Effects of side-chain edits in a minibinder against a head-tail joining protein

The target was the head-tail joining protein from Oceanospirillales.

Target sequence: MTDPFDELDQAVLTAFGQVFEWRADNAAPAPLQGVLRRNVQAAGAFDAVMQTYTELAIPNTFTLQRNDQISKGGERWRVDRKLKDDGSLAKWSLHADRS

Starting minibinder sequence: LEKMLKFYRKKLKEYSKFRKLVYNIIIEEFGKVGIPIEKAEVYFFALVKLSDSDEDLENLIKELASSNGYLAEVLSRVGDRISLIKEKEN

Both the structures and the binding outcomes below are computed, not measured: each variant's interface was modelled, and its effect on binding was predicted from that model.

1. The first variant, L60H/E63L, was made from the starting design, which served as the first template. By the model it was about as likely to bind as the template, which was kept. Both positions lie in the binder's fourth helix, facing R37 on a target strand. L60 had packed against R37, and H60 still did so while adding a hydrogen bond to it. E63 had formed a salt bridge with R37 and a hydrogen bond to the backbone of the target's R38; L63 kept only packing against R37. The new polar contact from H60 may have offset the lost charge pairing.

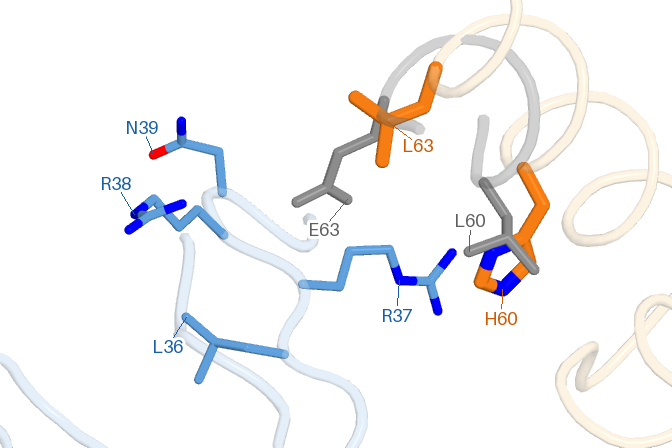
Close-up of L60H and E63L near target residues R37 and R38, with the old side chains in gray, the new ones in orange and the target's residues in blue. These views use one predicted model apiece and draw its polar contacts as dashes; some don't hold up in repeat predictions, and the text doesn't count them.

2. The next variant, K3M/E63D, was also level with the template in predicted binding, and neither edit was carried forward. K3, in the first helix, had made only slight contact with the target's P4, and M3 made no lasting contact. D63 kept the salt bridge with R37 but lost the packing against it and the hydrogen bond to the backbone of R38. Aspartate has the same charge as glutamate on a shorter side chain, which probably explains why the ion pair survived without the other contacts.

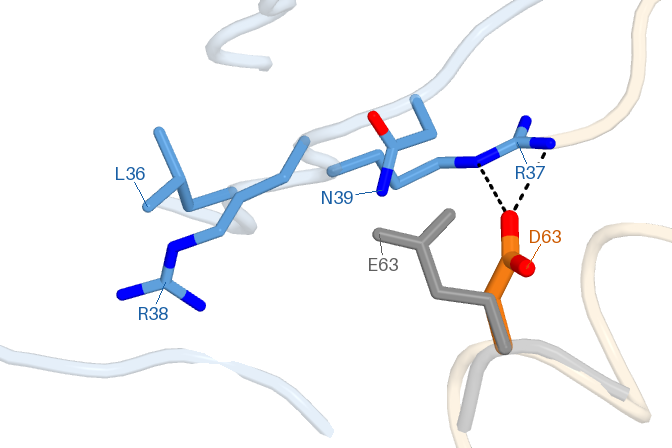
Close-up of E63D near target residues R37 and R38.

3. Variant L50A/E63S was less likely to bind than the template, by the model, and was set aside. L50, in the third helix, had packed against V12 and F16 on a target helix and V35 on a strand, while its backbone hydrogen-bonded to K91. E63 had its contacts with R37 and R38. With both edits in place, the model no longer settled on a reliable arrangement at either position. Alanine is much smaller than leucine, so a loss of hydrophobic contact at position 50 is a likely cause, but the pair does not isolate it.

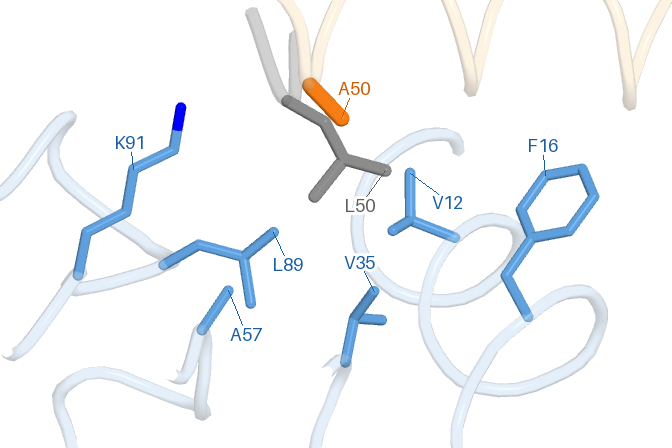
Close-up of L50A near target residues V12, F16, V35 and K91.

4. A single edit in the fourth helix, D56M, gave a variant less likely to bind than the template, by the model. The template again stood. D56 had formed a salt bridge with the target's R37, whereas M56 only grazed R37 and V40. Methionine carries no charge to pair with the arginine, and this is the probable reason for the loss.

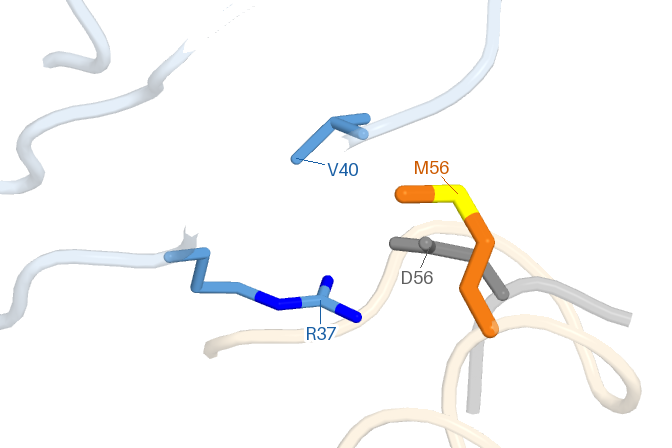
Close-up of D56M near target residues R37 and V40.

5. Variant Y8F/A46I was more likely to bind than the template, by the model, and became the new template with both edits. F8, in the first helix, kept the contacts of Y8 with the target's F5 and L8 and added P4. I46, in the third helix, kept those of A46 with V12 and F16 and added A11. The backbones of K49, L50 and S51 gained hydrogen bonds to target strands, while E63 lost its packing and salt bridge with R37. Both edits made the binder more hydrophobic against a largely nonpolar surface, which may account for the gain, though their shares cannot be separated.

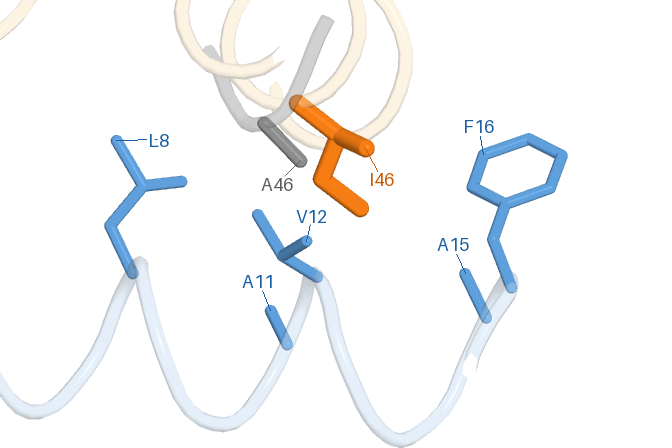
Close-up of A46I near target residues A11, V12 and F16.

6. Variant L60D, tested on the new template, was far less likely to bind, by the model, and the edit was dropped. L60 had packed against R37; D60 formed a salt bridge with it instead. Elsewhere, the backbones of K49 and S51 lost their hydrogen bonds to K91, and D52 lost one to Y53. The new ion pair apparently did not make up for the hydrophobic contact and the bonds lost elsewhere.

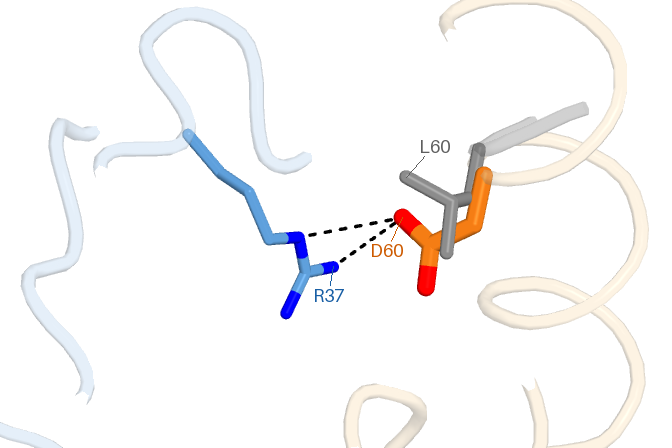
Close-up of L60D near target residue R37.

7. Variant K49V/E63Q was far less likely to bind than the template, by the model, so the template did not change. K49, near the end of the third helix, had formed salt bridges with the target's D9 and D86, hydrogen-bonded to S88, and packed against L8, V12 and L89. E63 had no lasting contact in this template. The model gave no dependable placement for V49 or Q63. Valine cannot pair with the two aspartates, which makes position 49 the likelier source of the loss.

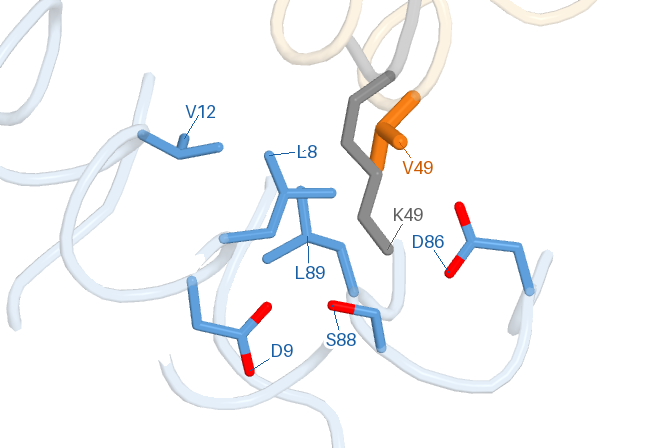
Close-up of K49V near target residues D9, D86 and S88.

8. With K49F alone, the variant was again far less likely to bind than the template, by the model. Lysine was retained. The same salt bridges, hydrogen bond and packing were at stake, and F49 had no reliable modelled position among them. Phenylalanine is large and hydrophobic but uncharged, so bulk alone probably cannot replace the lysine's charge beside D9 and D86.

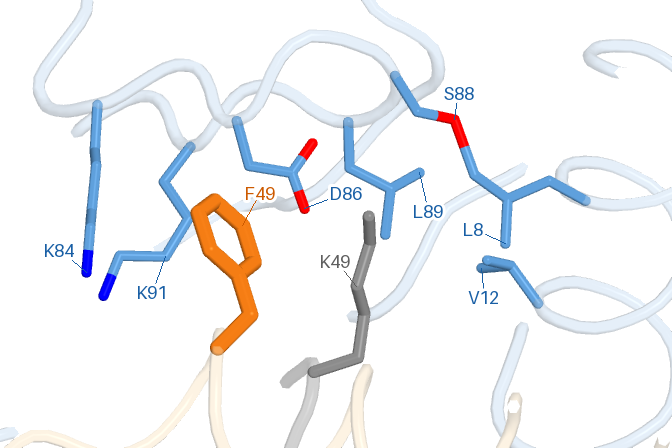
Close-up of K49F near target residues L8, D86, S88 and L89.

9. Variant F7M/N59G was far less likely to bind than the template, by the model, and neither edit was kept. F7, in the first helix, had packed against the target's P4 and F5; M7 held no lasting contact. In the fourth helix, N59 had just touched Q41, and G59 just touched R37. F8 also lost its packing against P4 and F5, even though E63 regained its salt bridge with R37. Loss of an aromatic contact in the first helix is a plausible cause, but glycine also tends to loosen helices, and the two effects were not separated.

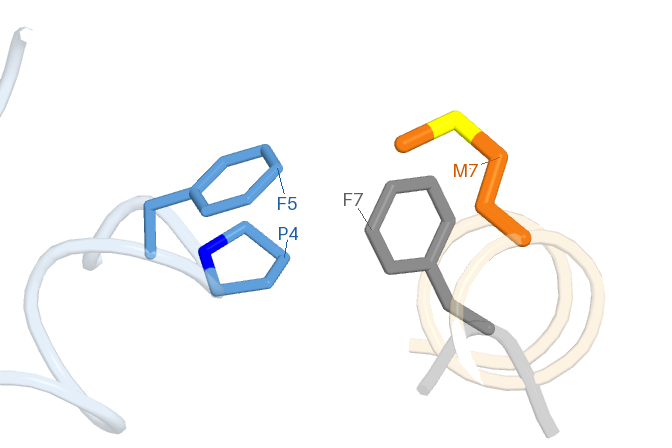
Close-up of F7M near target residues P4 and F5.

10. Variant D56Y was no more and no less likely to bind than the template, by the model, and D56 stayed. In place of the aspartate's salt bridge with R37, Y56 hydrogen-bonded to the target's R37, E55 and K91 and packed against R37 and E55. Meanwhile, the backbones of K49, L50 and S51 lost hydrogen bonds to K91 and R37. Tyrosine, unlike methionine, can still make a polar contact with R37, which may be why it was tolerated here.

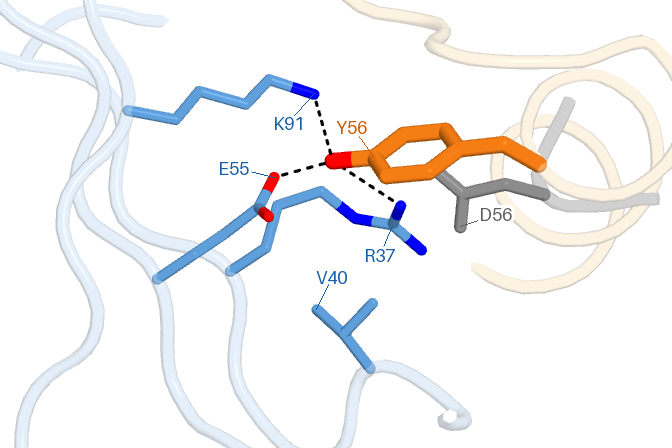
Close-up of D56Y near target residues R37, E55 and K91.

11. Variant S51Q was less likely to bind than the template, by the model, and was not adopted. Position 51 lies in the loop after the third helix, where its backbone hydrogen-bonded to K91 both before and after the edit. E63 regained its salt bridge with R37, while the backbone of D52 lost a hydrogen bond to K84. These contacts do not clearly explain the result, though the longer glutamine may fit less easily than serine.

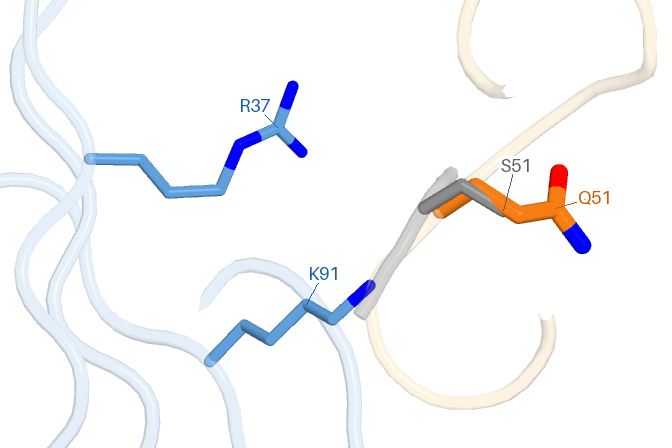
Close-up of S51Q near target residue K91.

12. Variant L47F/D52N was more likely to bind than the template, by the model, and both edits were carried forward. In the third helix, L47 had only brushed F16, whereas F47 packed against it. In the adjoining loop, D52 had formed salt bridges with K84 and K91 but sat close to the target's E55, which has the same charge. N52 gave up those salt bridges and hydrogen-bonded to E55 and K91. Added aromatic contact and relief of the repulsion from E55 may both have helped; the pair does not show which mattered more.

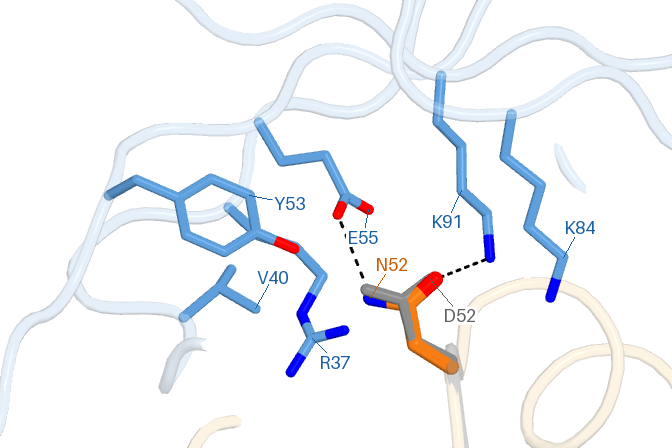
Close-up of D52N near target residues E55, K84 and K91.

13. Variant L60W was less likely to bind than this template, by the model, and L60 was retained. W60 packed against R37, as L60 had, and also reached F16, but E63 lost its salt bridge with R37. The bulkier tryptophan may have disturbed its neighbors, so that extra contact at position 60 brought no benefit.

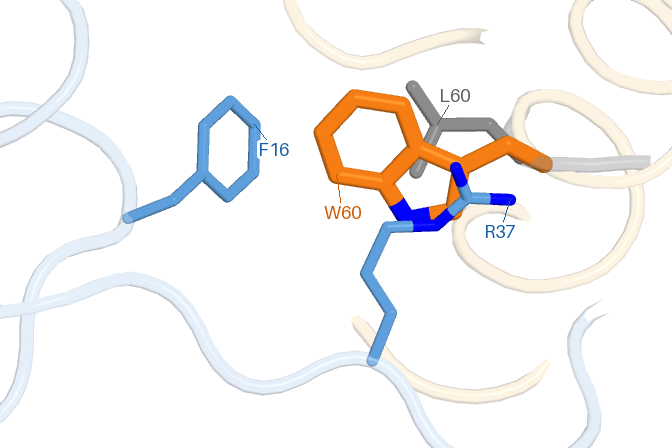
Close-up of L60W near target residues F16 and R37.

14. Variant L1M was more likely to bind than the template, by the model, and M1 entered the new template. The residue sits in the loop at the start of the chain. The backbone of L1 had hydrogen-bonded to the target's E7, while M1 made only a glancing contact with E7. The listed contacts therefore do not explain the gain.

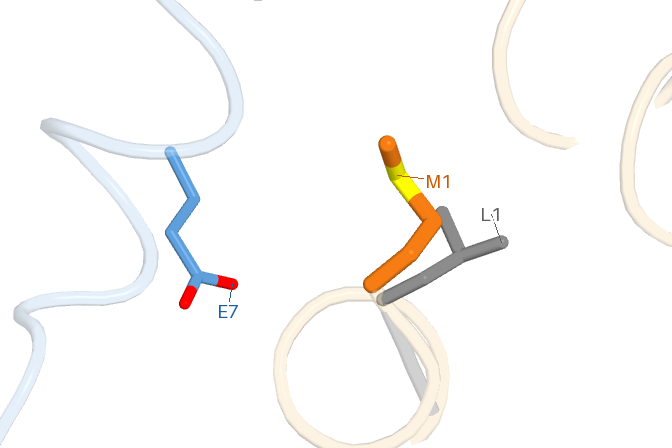
Close-up of L1M near target residue E7.

15. Variant V42N/E63L was far less likely to bind than the template, by the model, and was discarded. V42, in the third helix, had touched A11 lightly, as did N42. E63 had formed a salt bridge with R37; L63 only skimmed R38. M4 also lost its packing against P4. Loss of charge at position 63 may have contributed, but E63L had been tolerated beside L60H, so it cannot be blamed alone.

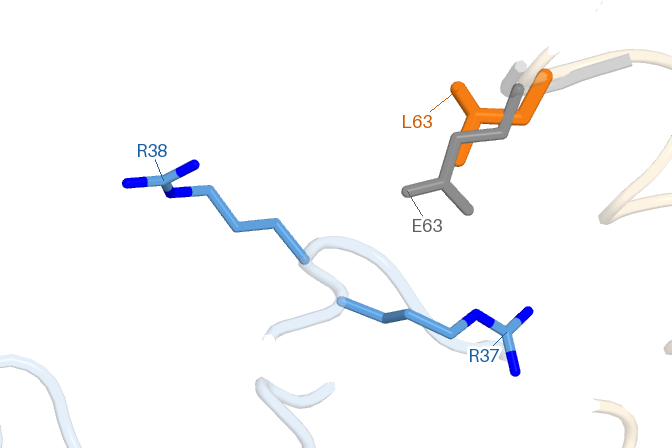
Close-up of E63L near target residues R37 and R38.

16. Variant F8I/F47M was far less likely to bind than the template, by the model, which remained in place. F8 had packed against P4, F5 and L8, and I8 held no lasting contact. M47 still packed against F16, as F47 had. M4 and F7 each lost packing against P4, and K49 lost it against L8. The losses center on the first helix, so replacing its aromatic F8 is the more probable cause, though F47M was not tested separately.

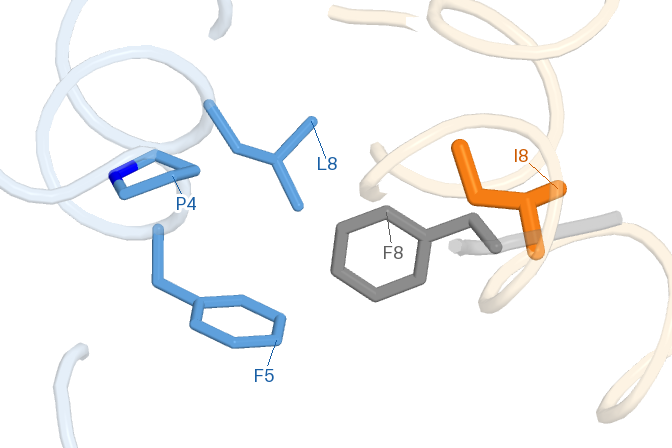
Close-up of F8I near target residues P4, F5 and L8.

17. Variant S51Y/E55L was less likely to bind than the template, by the model, and was not carried forward. The backbone of residue 51 kept its hydrogen bond to K91. The binder's own E55, in the fourth helix, had lightly touched the target's Q41, and L55 had no lasting contact. The backbones of K49 and L50 lost hydrogen bonds to K91 and R37. A bulky tyrosine in the loop may have disturbed them, but the two edits were not separated.

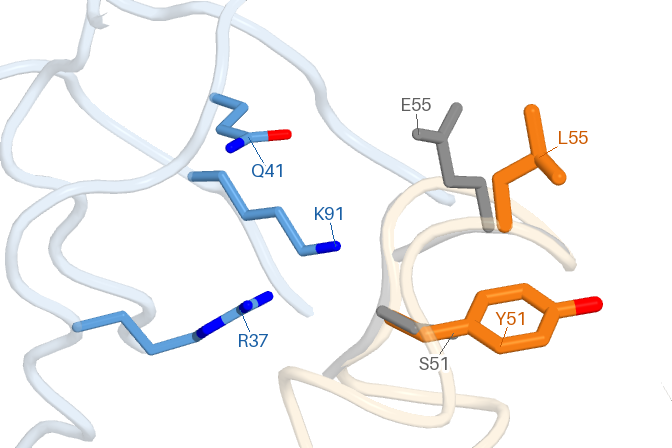
Close-up of S51Y and E55L near target residues R37, Q41 and K91.

18. Variant M1F/N52D was far less likely to bind than the template, by the model, and neither edit was adopted. F1 touched E7 as lightly as M1 had. D52 regained salt bridges with K84 and K91 and a hydrogen bond to Y53, but again lay close to the like-charged E55 of the target. That repulsion may have outweighed the salt bridges, although M1F could also have contributed.

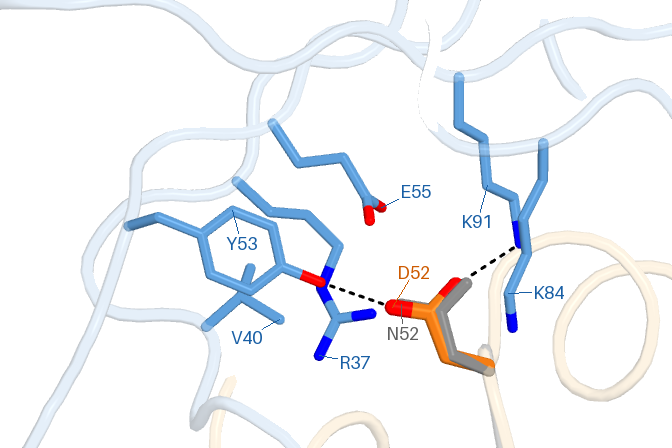
Close-up of N52D near target residues E55, K84 and K91.

The best design overall was the L1M variant, which carried L1M, Y8F, A46I, L47F and D52N. By the model, it was far more likely to bind than the starting design.

Final minibinder sequence: MEKMLKFFRKKLKEYSKFRKLVYNIIIEEFGKVGIPIEKAEVYFFIFVKLSNSDEDLENLIKELASSNGYLAEVLSRVGDRISLIKEKEN

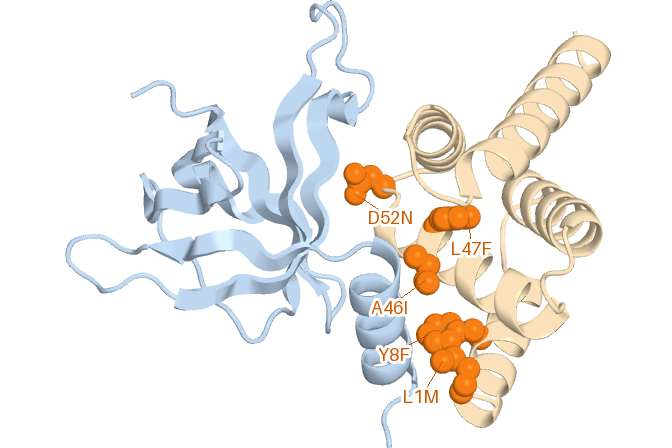
The whole final complex, with the target in pale blue, the binder in pale orange and the side chains that differ from the start shown as orange spheres.

For this target, the predictions favor a binder with a hydrophobic face and a few well-placed polar groups. In the first helix, phenylalanines at positions 7 and 8 suit the surface around P4, F5 and L8; the variants that replaced them fared far worse, though always with a second edit present. In the third helix, isoleucine at 46, phenylalanine at 47 and leucine at 50 suit the surface formed by A11, V12, F16 and V35, again on evidence from paired edits.

The clearest requirement is lysine at position 49, beside D9 and D86: phenylalanine alone was far worse, and so was valine in a pair. Position 56 favors a side chain that can make a polar contact with R37, since aspartate and tyrosine ranked alike and methionine ranked lower. At position 60, leucine is preferred to aspartate or tryptophan, while histidine was tolerated in a pair. Glutamate at 63 can pair with R37, but its value remains uncertain because it was only ever changed alongside another residue.

In the loop, serine at 51 is favored over larger side chains, and neutral asparagine at 52 appears to suit the neighborhood of the target's E55 better than aspartate, though only paired edits support this. Methionine at position 1 is favored over leucine for reasons the contacts do not reveal. The main things to avoid are losing the charge at 49, trading the leucine at 60 for a charge or for more bulk, and placing a negative charge near E55.